# Designing a nanobody against a HEPN AbiU2-like domain-containing protein

Target, a HEPN AbiU2-like domain-containing protein (possibly just one domain of it): MTEPFESRFDRLILLVGRLNYMWTNTESLLIHLIAGLTGANKDVAVIIFLTLNTTRARIDLVERLAKMDGRAPEIRDPILEHTQRLSRLSSVRNKYNHCIYSFDPESGNPKTILMRIADRKTGIKLGREDTVDDQAMHEIEDVVKQLSDANRDIWQLIRQLNFPV

Starting nanobody, numbered sequentially along the chain: QVQLQESGGGLVQAGDSLRLSCTTSGSTLRPVWNGWFRQAPGEEREFGASIGSGGSTKYADSVKGRFTISRDNAKNTVYLQMNSLKAEDTAVYYCAALFIRRGTVNDQRRYWGQGTQVTVSS

Predicted structure:
Amino acid sequence: MTEPFESRFDRLILLVGRLNYMWTNTESLLIHLIAGLTGANKDVAVIIFLTLNTTRARIDLVERLAKMDGRAPEIRDPILEHTQRLSRLSSVRNKYNHCIYSFDPESGNPKTILMRIADRKTGIKLGREDTVDDQAMHEIEDVVKQLSDANRDIWQLIRQLNFPV
Amino acid sequence: QVQLQESGGGLVQAGDSLRLSCTTSGSTLRPVWNGWFRQAPGEEREFGASIGSGGSTKYADSVKGRFTISRDNAKNTVYLQMNSLKAEDTAVYYCAALFIRRGTVNDQRRYWGQGTQVTVSS
């Protein structure tokens, strides 16, 4: 009984919430990398991280610090592997943070409408509308799992490099 | 002061096995990376194998499948197990370690051992 309290929309919102939770907790690990790569204490690294307003800027900083002359490849390469991993995962989080959610009354599935406009040579392109079916929800669950794995792996790297916690 | 000491080199026949050891002393910190390199007469030192502090390993193509790097943290020792040795494996083998001090890459240090001779006769 009682399907009304557990709707497909409620499931989607829960998954997006978990996605954002895992993203924020994992992105914040860049603070520890900034501290270790600069020699600054954690408080200074927090100020640097929060002053940068975008994921791209935060990742760019860490990658540039890792690539400075004199960095051992054995330190640089694992850091770059994880920043590239985070860069790939951020695109999925961005999709669900930059769309409107609605119902599709014909299928009963949620829909997303991407809040994006692109200029073309002869016109504009508005964001795409997608239906969020069970397969799409499983794909979101998989990204949440990949973020959880990344979080664990990056913490392990921070400890192995003896960076400030 | 950190010191690395290799042991286990020697003269063997093609097809034989040897195990090299590299013991680290003079530090309470563990290295973030250990590696084995080798240098034949008249050639540049070349990478052989490495192990990161998390246990991941990397091998040069010329030794992949025949050499195995491993680590015993309790003994501060890294091993290179060399199987199916060939005449072209003849070289001085050097161990290396990379340390990060004070939680920052600004104080990173790489240390080398003195080397141990491995000679493979046919």

All structures and effects on binding described here are computer predictions, not laboratory measurements.

1. The first design makes G52→L in the binder's CDR2. The starting nanobody has no reliable placement on the target, so G52 has no known partner. The ranking is essentially unchanged. The added hydrophobic side chain leaves the binding mode unresolved, and the starting sequence is kept.

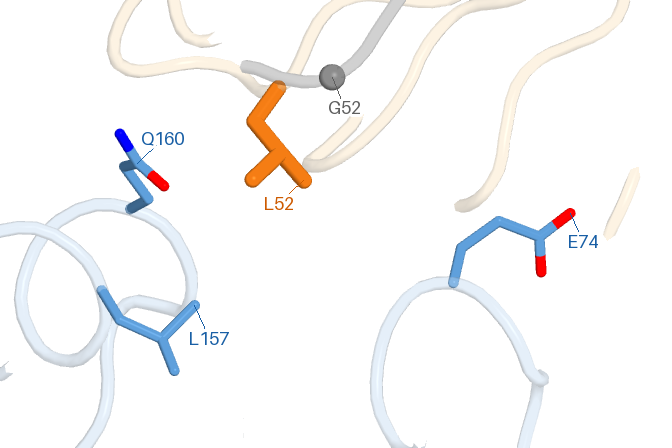
G52→L near target E74, L157 and Q160, with the old side chain in gray, the new one in orange and target residues in blue. Throughout, dashed lines are the polar contacts of just the one model drawn; the description keeps to bonds found in a majority of the models.

2. Next come G54→Q in CDR2 and T104→L, Q108→V and R110→F in CDR3, again with no established contacts. This design ranks lower. Making CDR3 more hydrophobic in this way yields no dependable complex, so no contacts can explain the loss.

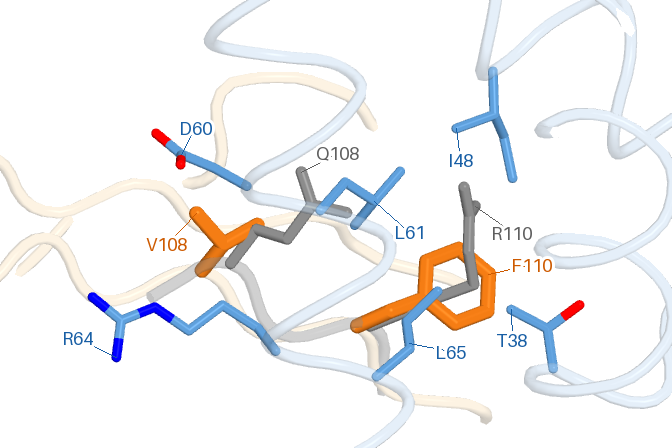
Q108→V and R110→F with target T38, I48, D60 and R64, the old binder laid onto the new pose.

3. W33→Y replaces a CDR1 tryptophan whose partners are likewise unknown. Predicted affinity increases, and a well-defined complex appears. Y33 lies against target E74 and Q160, hydrogen bonding to Q160 and the backbone of E74. Its smaller ring and its hydroxyl probably suit this polar spot better than tryptophan does. This becomes the best design so far.

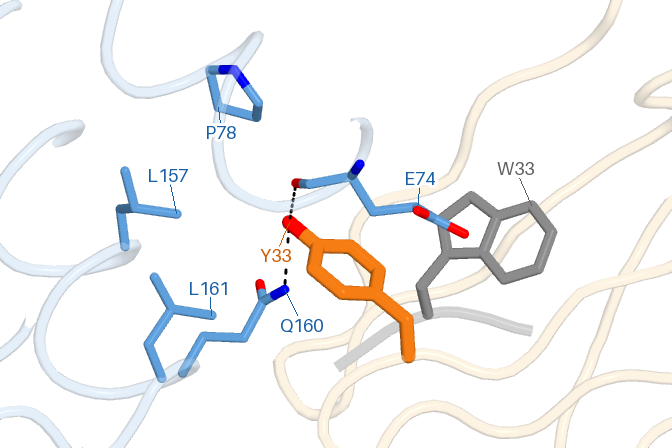
W33→Y among target E74, P78, Q160 and L161.

4. This design combines V32→Y, G52→S, G103→N and N106→S. Binder V32 rests on target L161, G52 grazes Q160, and G103 skims G36 and the stretch from L161 to P164. Binder N106 hydrogen bonds to R71 and the backbone of T38. The combination comes out behind in the prediction and has no reliable placement. Crowding at the enlarged positions and the shorter reach of S106 are both plausible causes.

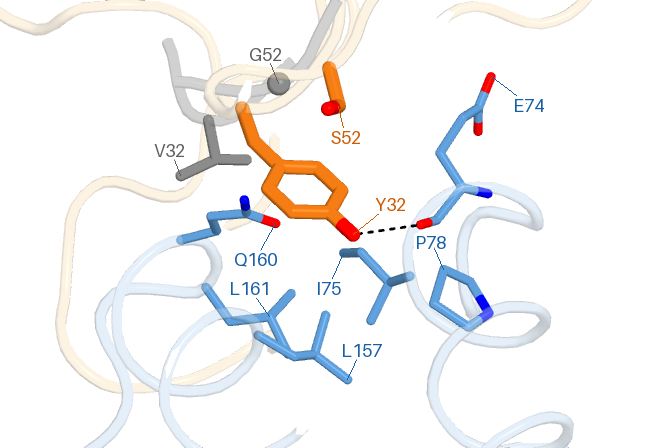
V32→Y and G52→S near target E74, I75, Q160 and L161.

5. The mutations here are G52→Q, L98→I, N106→L and Q108→N. Besides the G52 and N106 contacts just described, they involve binder L98, which sits against target A72 and I75, and Q108, which hydrogen bonds to the backbone of G70. The predicted loss is large, and the binding mode becomes uncertain. Leucine cannot make N106's side-chain hydrogen bonds and N108 may fall short of G70, though neither mutation is isolated.

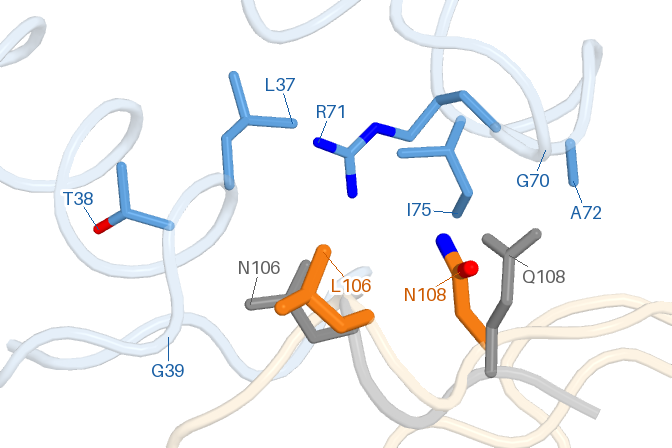
N106→L and Q108→N beside target T38, G70, R71 and I75.

6. N106→L returns with Q108→V, S56→N and K58→H. In CDR2, S56 hydrogen bonds to target Q160 and K58 lightly touches D77, while N106 and Q108 hold T38, R71 and G70. Predicted affinity decreases sharply, with no trustworthy complex. Both CDR3 amides have become hydrocarbon side chains, which probably suit the target's exposed backbone poorly, although the CDR2 mutations may contribute.

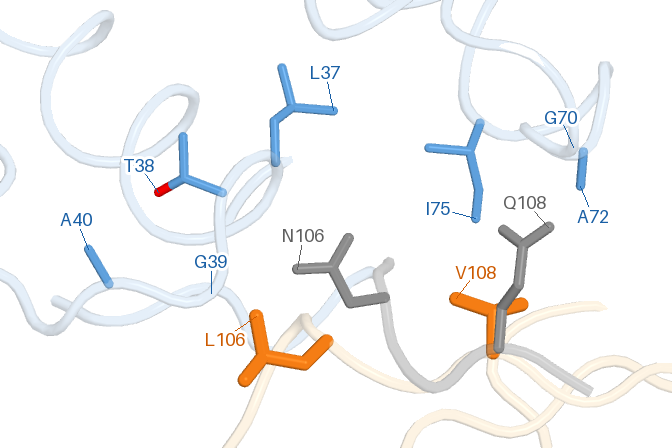
N106→L and Q108→V with target T38, G39, G70 and I75, the variant laid onto the earlier design's pose.

7. S53→Q, I100→M, G103→Q and N106→Y are made together. Binder S53 hydrogen bonds to the backbone of target Q160, and I100 leans on I75 and L161. G103 and N106 have the contacts given in design 4. The result ranks lower and cannot be placed with confidence. All four replacements are longer, so they may not fit the available space.

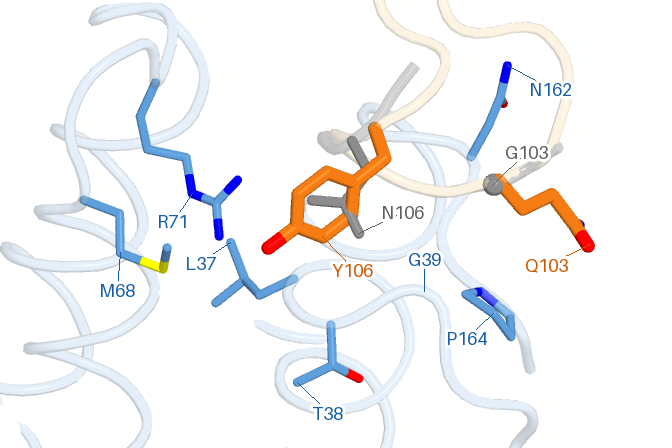
N106→Y and G103→Q near target T38, R71, N162 and P164.

8. On its own, S53→G removes the binder serine that hydrogen bonds to the backbone of target Q160. The modelled interface deteriorates. G53 only brushes Q160, suggesting that the hydrogen bond is useful in this setting. Design 3 remains the best design so far.

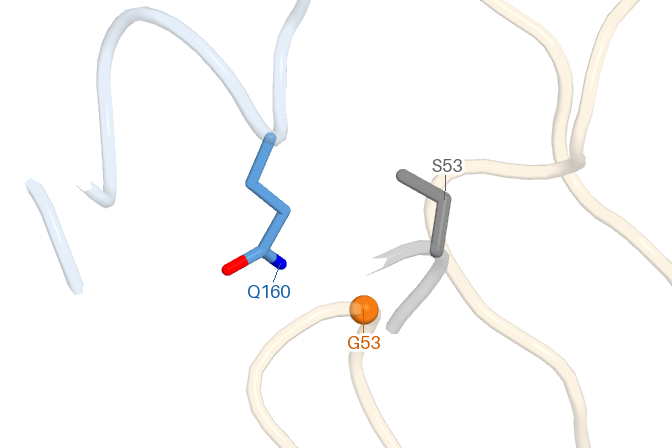
S53→G beside target Q160.

9. This design makes Y33→A, G52→L, I100→V and T104→S. Binder Y33 bonds to target E74 and Q160, G52 grazes Q160, and I100 contacts I75 and L161. T104 rests on G39 and hydrogen bonds to the backbones of G36 and G39. The design comes out ahead in the prediction, and all four mutations carry forward. A33 and L52 both lie against E74. V100 keeps I75 and gains a hydrogen bond from its own backbone to N162, while S104 only skims G36, G39 and N162. Elsewhere, binder S53 settles against Q160, L98 against E74 and Q108 against I75. Shrinking residue 33 may make room for L52 and let the loops reseat, which could explain why G52→L did nothing in design 1. No single mutation can take the credit.

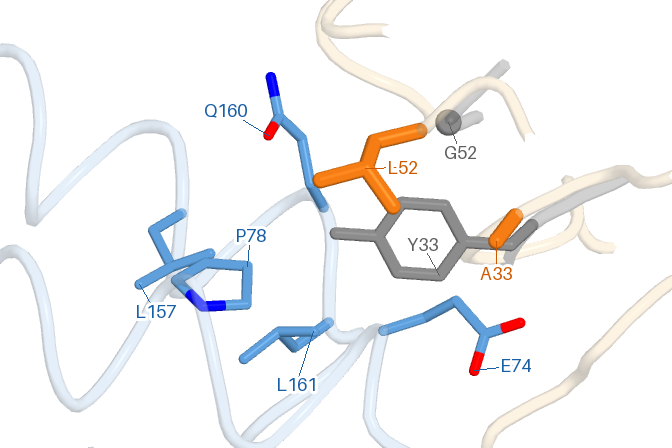
Y33→A and G52→L among target E74, P78, Q160 and L161.

10. R110→Y replaces a CDR3 arginine that forms a salt bridge with target E74. Predicted affinity holds about level. Y110 hydrogen bonds to E74 and lies against both it and A72, apparently making up for the lost charge pair. R110 is retained.

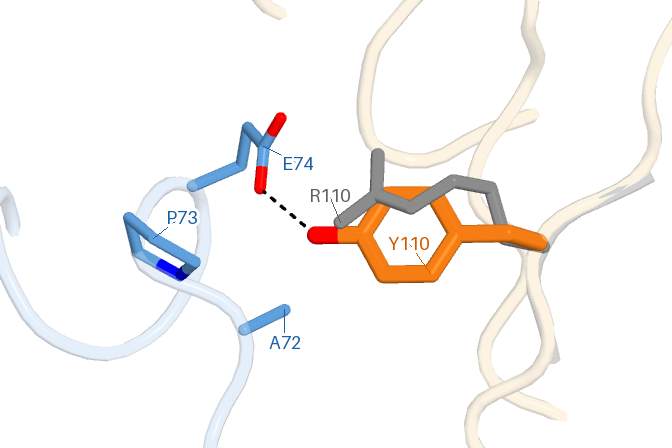
R110→Y beside target A72, P73 and E74.

11. L52→G and V100→I restore two original residues, alongside R101→F and R102→G. Binder L52 contacts target E74, V100 engages I75 and N162, and both arginines merely graze N162. This design ranks far lower, with no settled binding mode. With A33 present, removing L52 may leave a gap over E74, but the CDR3 mutations could matter as much.

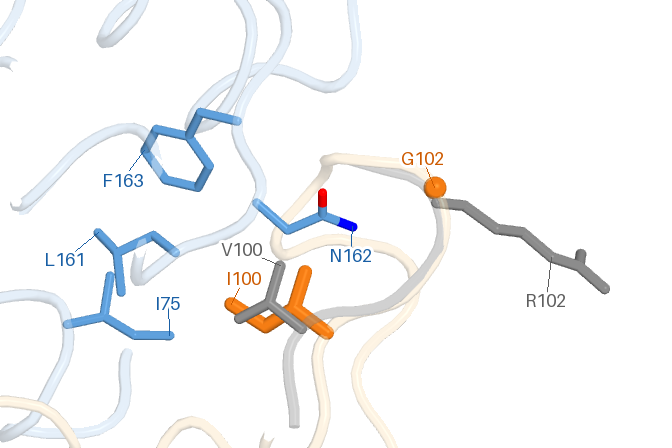
V100→I and R102→G near target I75, L161, N162 and F163.

12. V32→I adds one carbon to the CDR1 residue resting on target L161. The prediction shows a loss. I32 keeps L161 and also reaches I75, so the contacts alone do not explain the result. The site may be tight enough that extra bulk nudges neighbouring residues out of place.

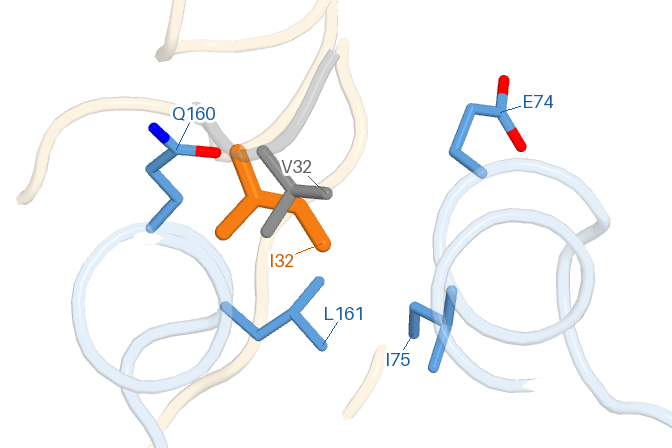
V32→I among target E74, I75, Q160 and L161.

13. V32→A, L52→N, N106→F and R110→M alter the binder residues that touch, respectively, target L161, E74, the T38 backbone and E74 again. The modelled interface deteriorates severely, leaving no credible placement. The likely cost is cumulative: less hydrophobic surface at 32 and 52, and no polar side chain at 106 or 110.

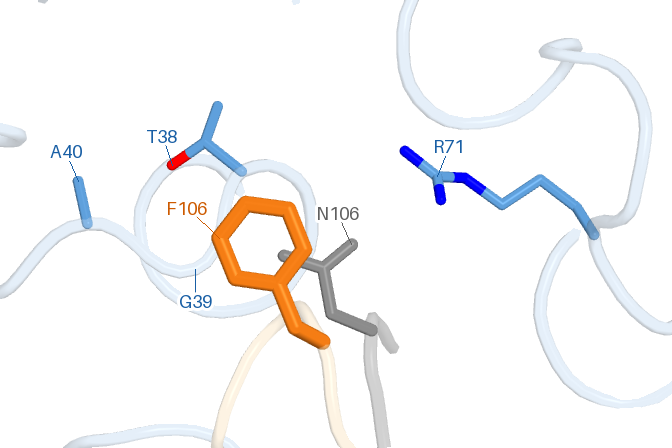
N106→F with target T38, G39, A40 and R71, the variant laid onto the earlier design's pose.

14. A33→P changes only the CDR1 alanine lying against target E74. Predicted affinity decreases steeply, and the complex is no longer well defined. Alanine and the much larger tyrosine have both been accommodated here, so size is an unlikely cause. Proline restricts the backbone and lacks an amide hydrogen, which may distort the base of the loop.

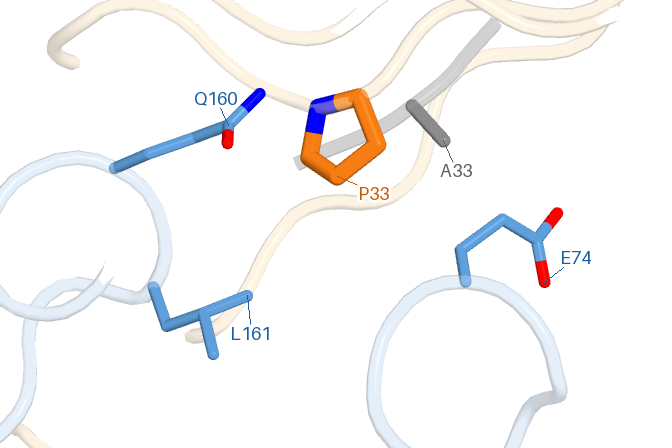
A33→P near target E74, Q160 and L161.

15. S53→G is paired with R101→F. Binder S53 now rests against target Q160, and R101 lightly touches N162. The pair gives a predicted gain and becomes the best design so far. G53 and F101 only brush those same partners, but binder G54 gains a hydrogen bond from its backbone to Q160, and L29 comes to rest on N162. Glycine may let CDR2 adjust. Unlike in design 8, there is no S53 hydrogen bond to give up, although the effect of F101 cannot be separated out.

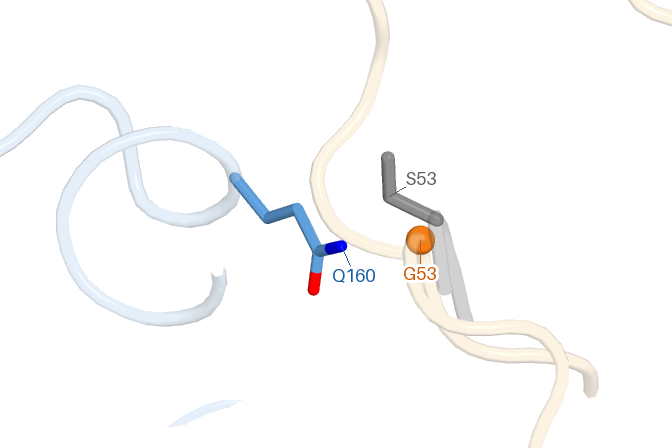
S53→G beside target Q160.

16. The next mutations are V32→E, G53→S, F101→I and N106→D. Binder V32 contacts target L161, G53 and F101 graze Q160 and N162, and N106 bonds to the T38 backbone. The design falls far behind in the prediction, with no reliable placement. E32 would put a charge against leucine, and D106 lacks asparagine's side-chain hydrogen bond donor. Either could contribute.

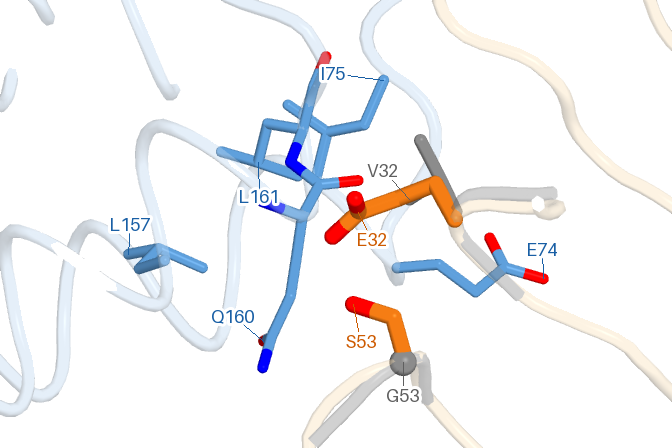
V32→E and G53→S with target E74, I75, Q160 and L161, the variant laid onto the earlier design's pose.

17. V32→Y, L52→Y and G54→Y come with K58→S. Binder V32 and L52 rest on target L161 and E74, the G54 backbone bonds to Q160, and K58 forms a salt bridge with D77. This design ranks much lower. Y32 bonds to the E74 backbone and spreads over E74, I75, L157, Q160 and L161. Y52 touches E74 and P78, and Y54 touches Q156 and Q160. However, the salt bridge and G54's hydrogen bond disappear, as do binder L29's contact with N162 and V100's contacts with N162 and F163. The bulky rings probably displace interactions worth more than those they add.

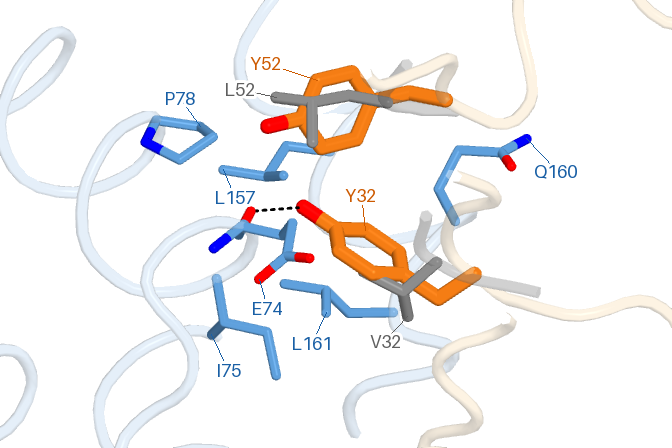
V32→Y and L52→Y among target E74, I75, P78 and L161.

Design 15 is the best overall. It carries W33→A, G52→L, S53→G, I100→V, R101→F and T104→S, ranks far higher than the start, and has a confidently predicted interface.

Final sequence: QVQLQESGGGLVQAGDSLRLSCTTSGSTLRPVANGWFRQAPGEEREFGASILGGGSTKYADSVKGRFTISRDNAKNTVYLQMNSLKAEDTAVYYCAALFVFRGSVNDQRRYWGQGTQVTVSS

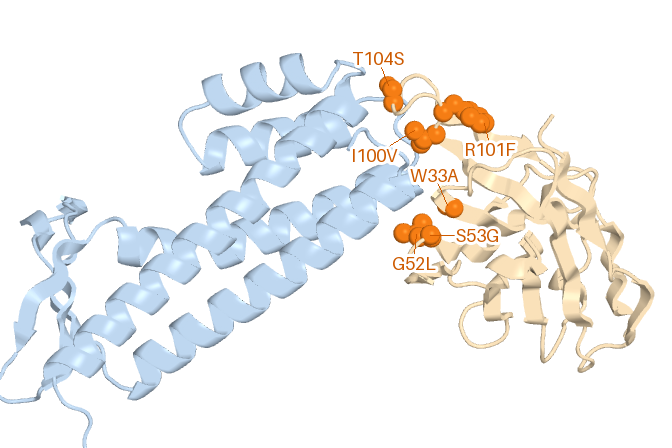
The final complex, with the target in pale blue, the binder in pale orange and side chains that differ from the start as orange spheres.

The predictions favor compact hydrophobic side chains over the target patch formed by L37, A72, I75, L161 and F163, supplied by binder V32, L98, V100 and V105. Valine is preferred at 32, where even isoleucine is a loss. Over target E74, they favor a small A33 paired with L52.

Around this core, the modelled interface relies on polar partners. Binder N106 and Q108 hydrogen bond to the backbones of target T38 and G70, while the backbones of binder G54, V100 and V105 bond to Q160, N162 and G36. Binder L29 also rests on N162, and G53 is favored in combination with F101. The target's acidic D77 and E74 pair with binder K58 and R110, though tyrosine serves about as well at 110.

The predictions disfavor proline at 33 and added bulk at 32, including a cluster of tyrosines at 32, 52 and 54. Every design replacing N106 or Q108 also ranks lower, though always with other mutations present, so keeping these amides is a sensible precaution rather than a demonstrated requirement.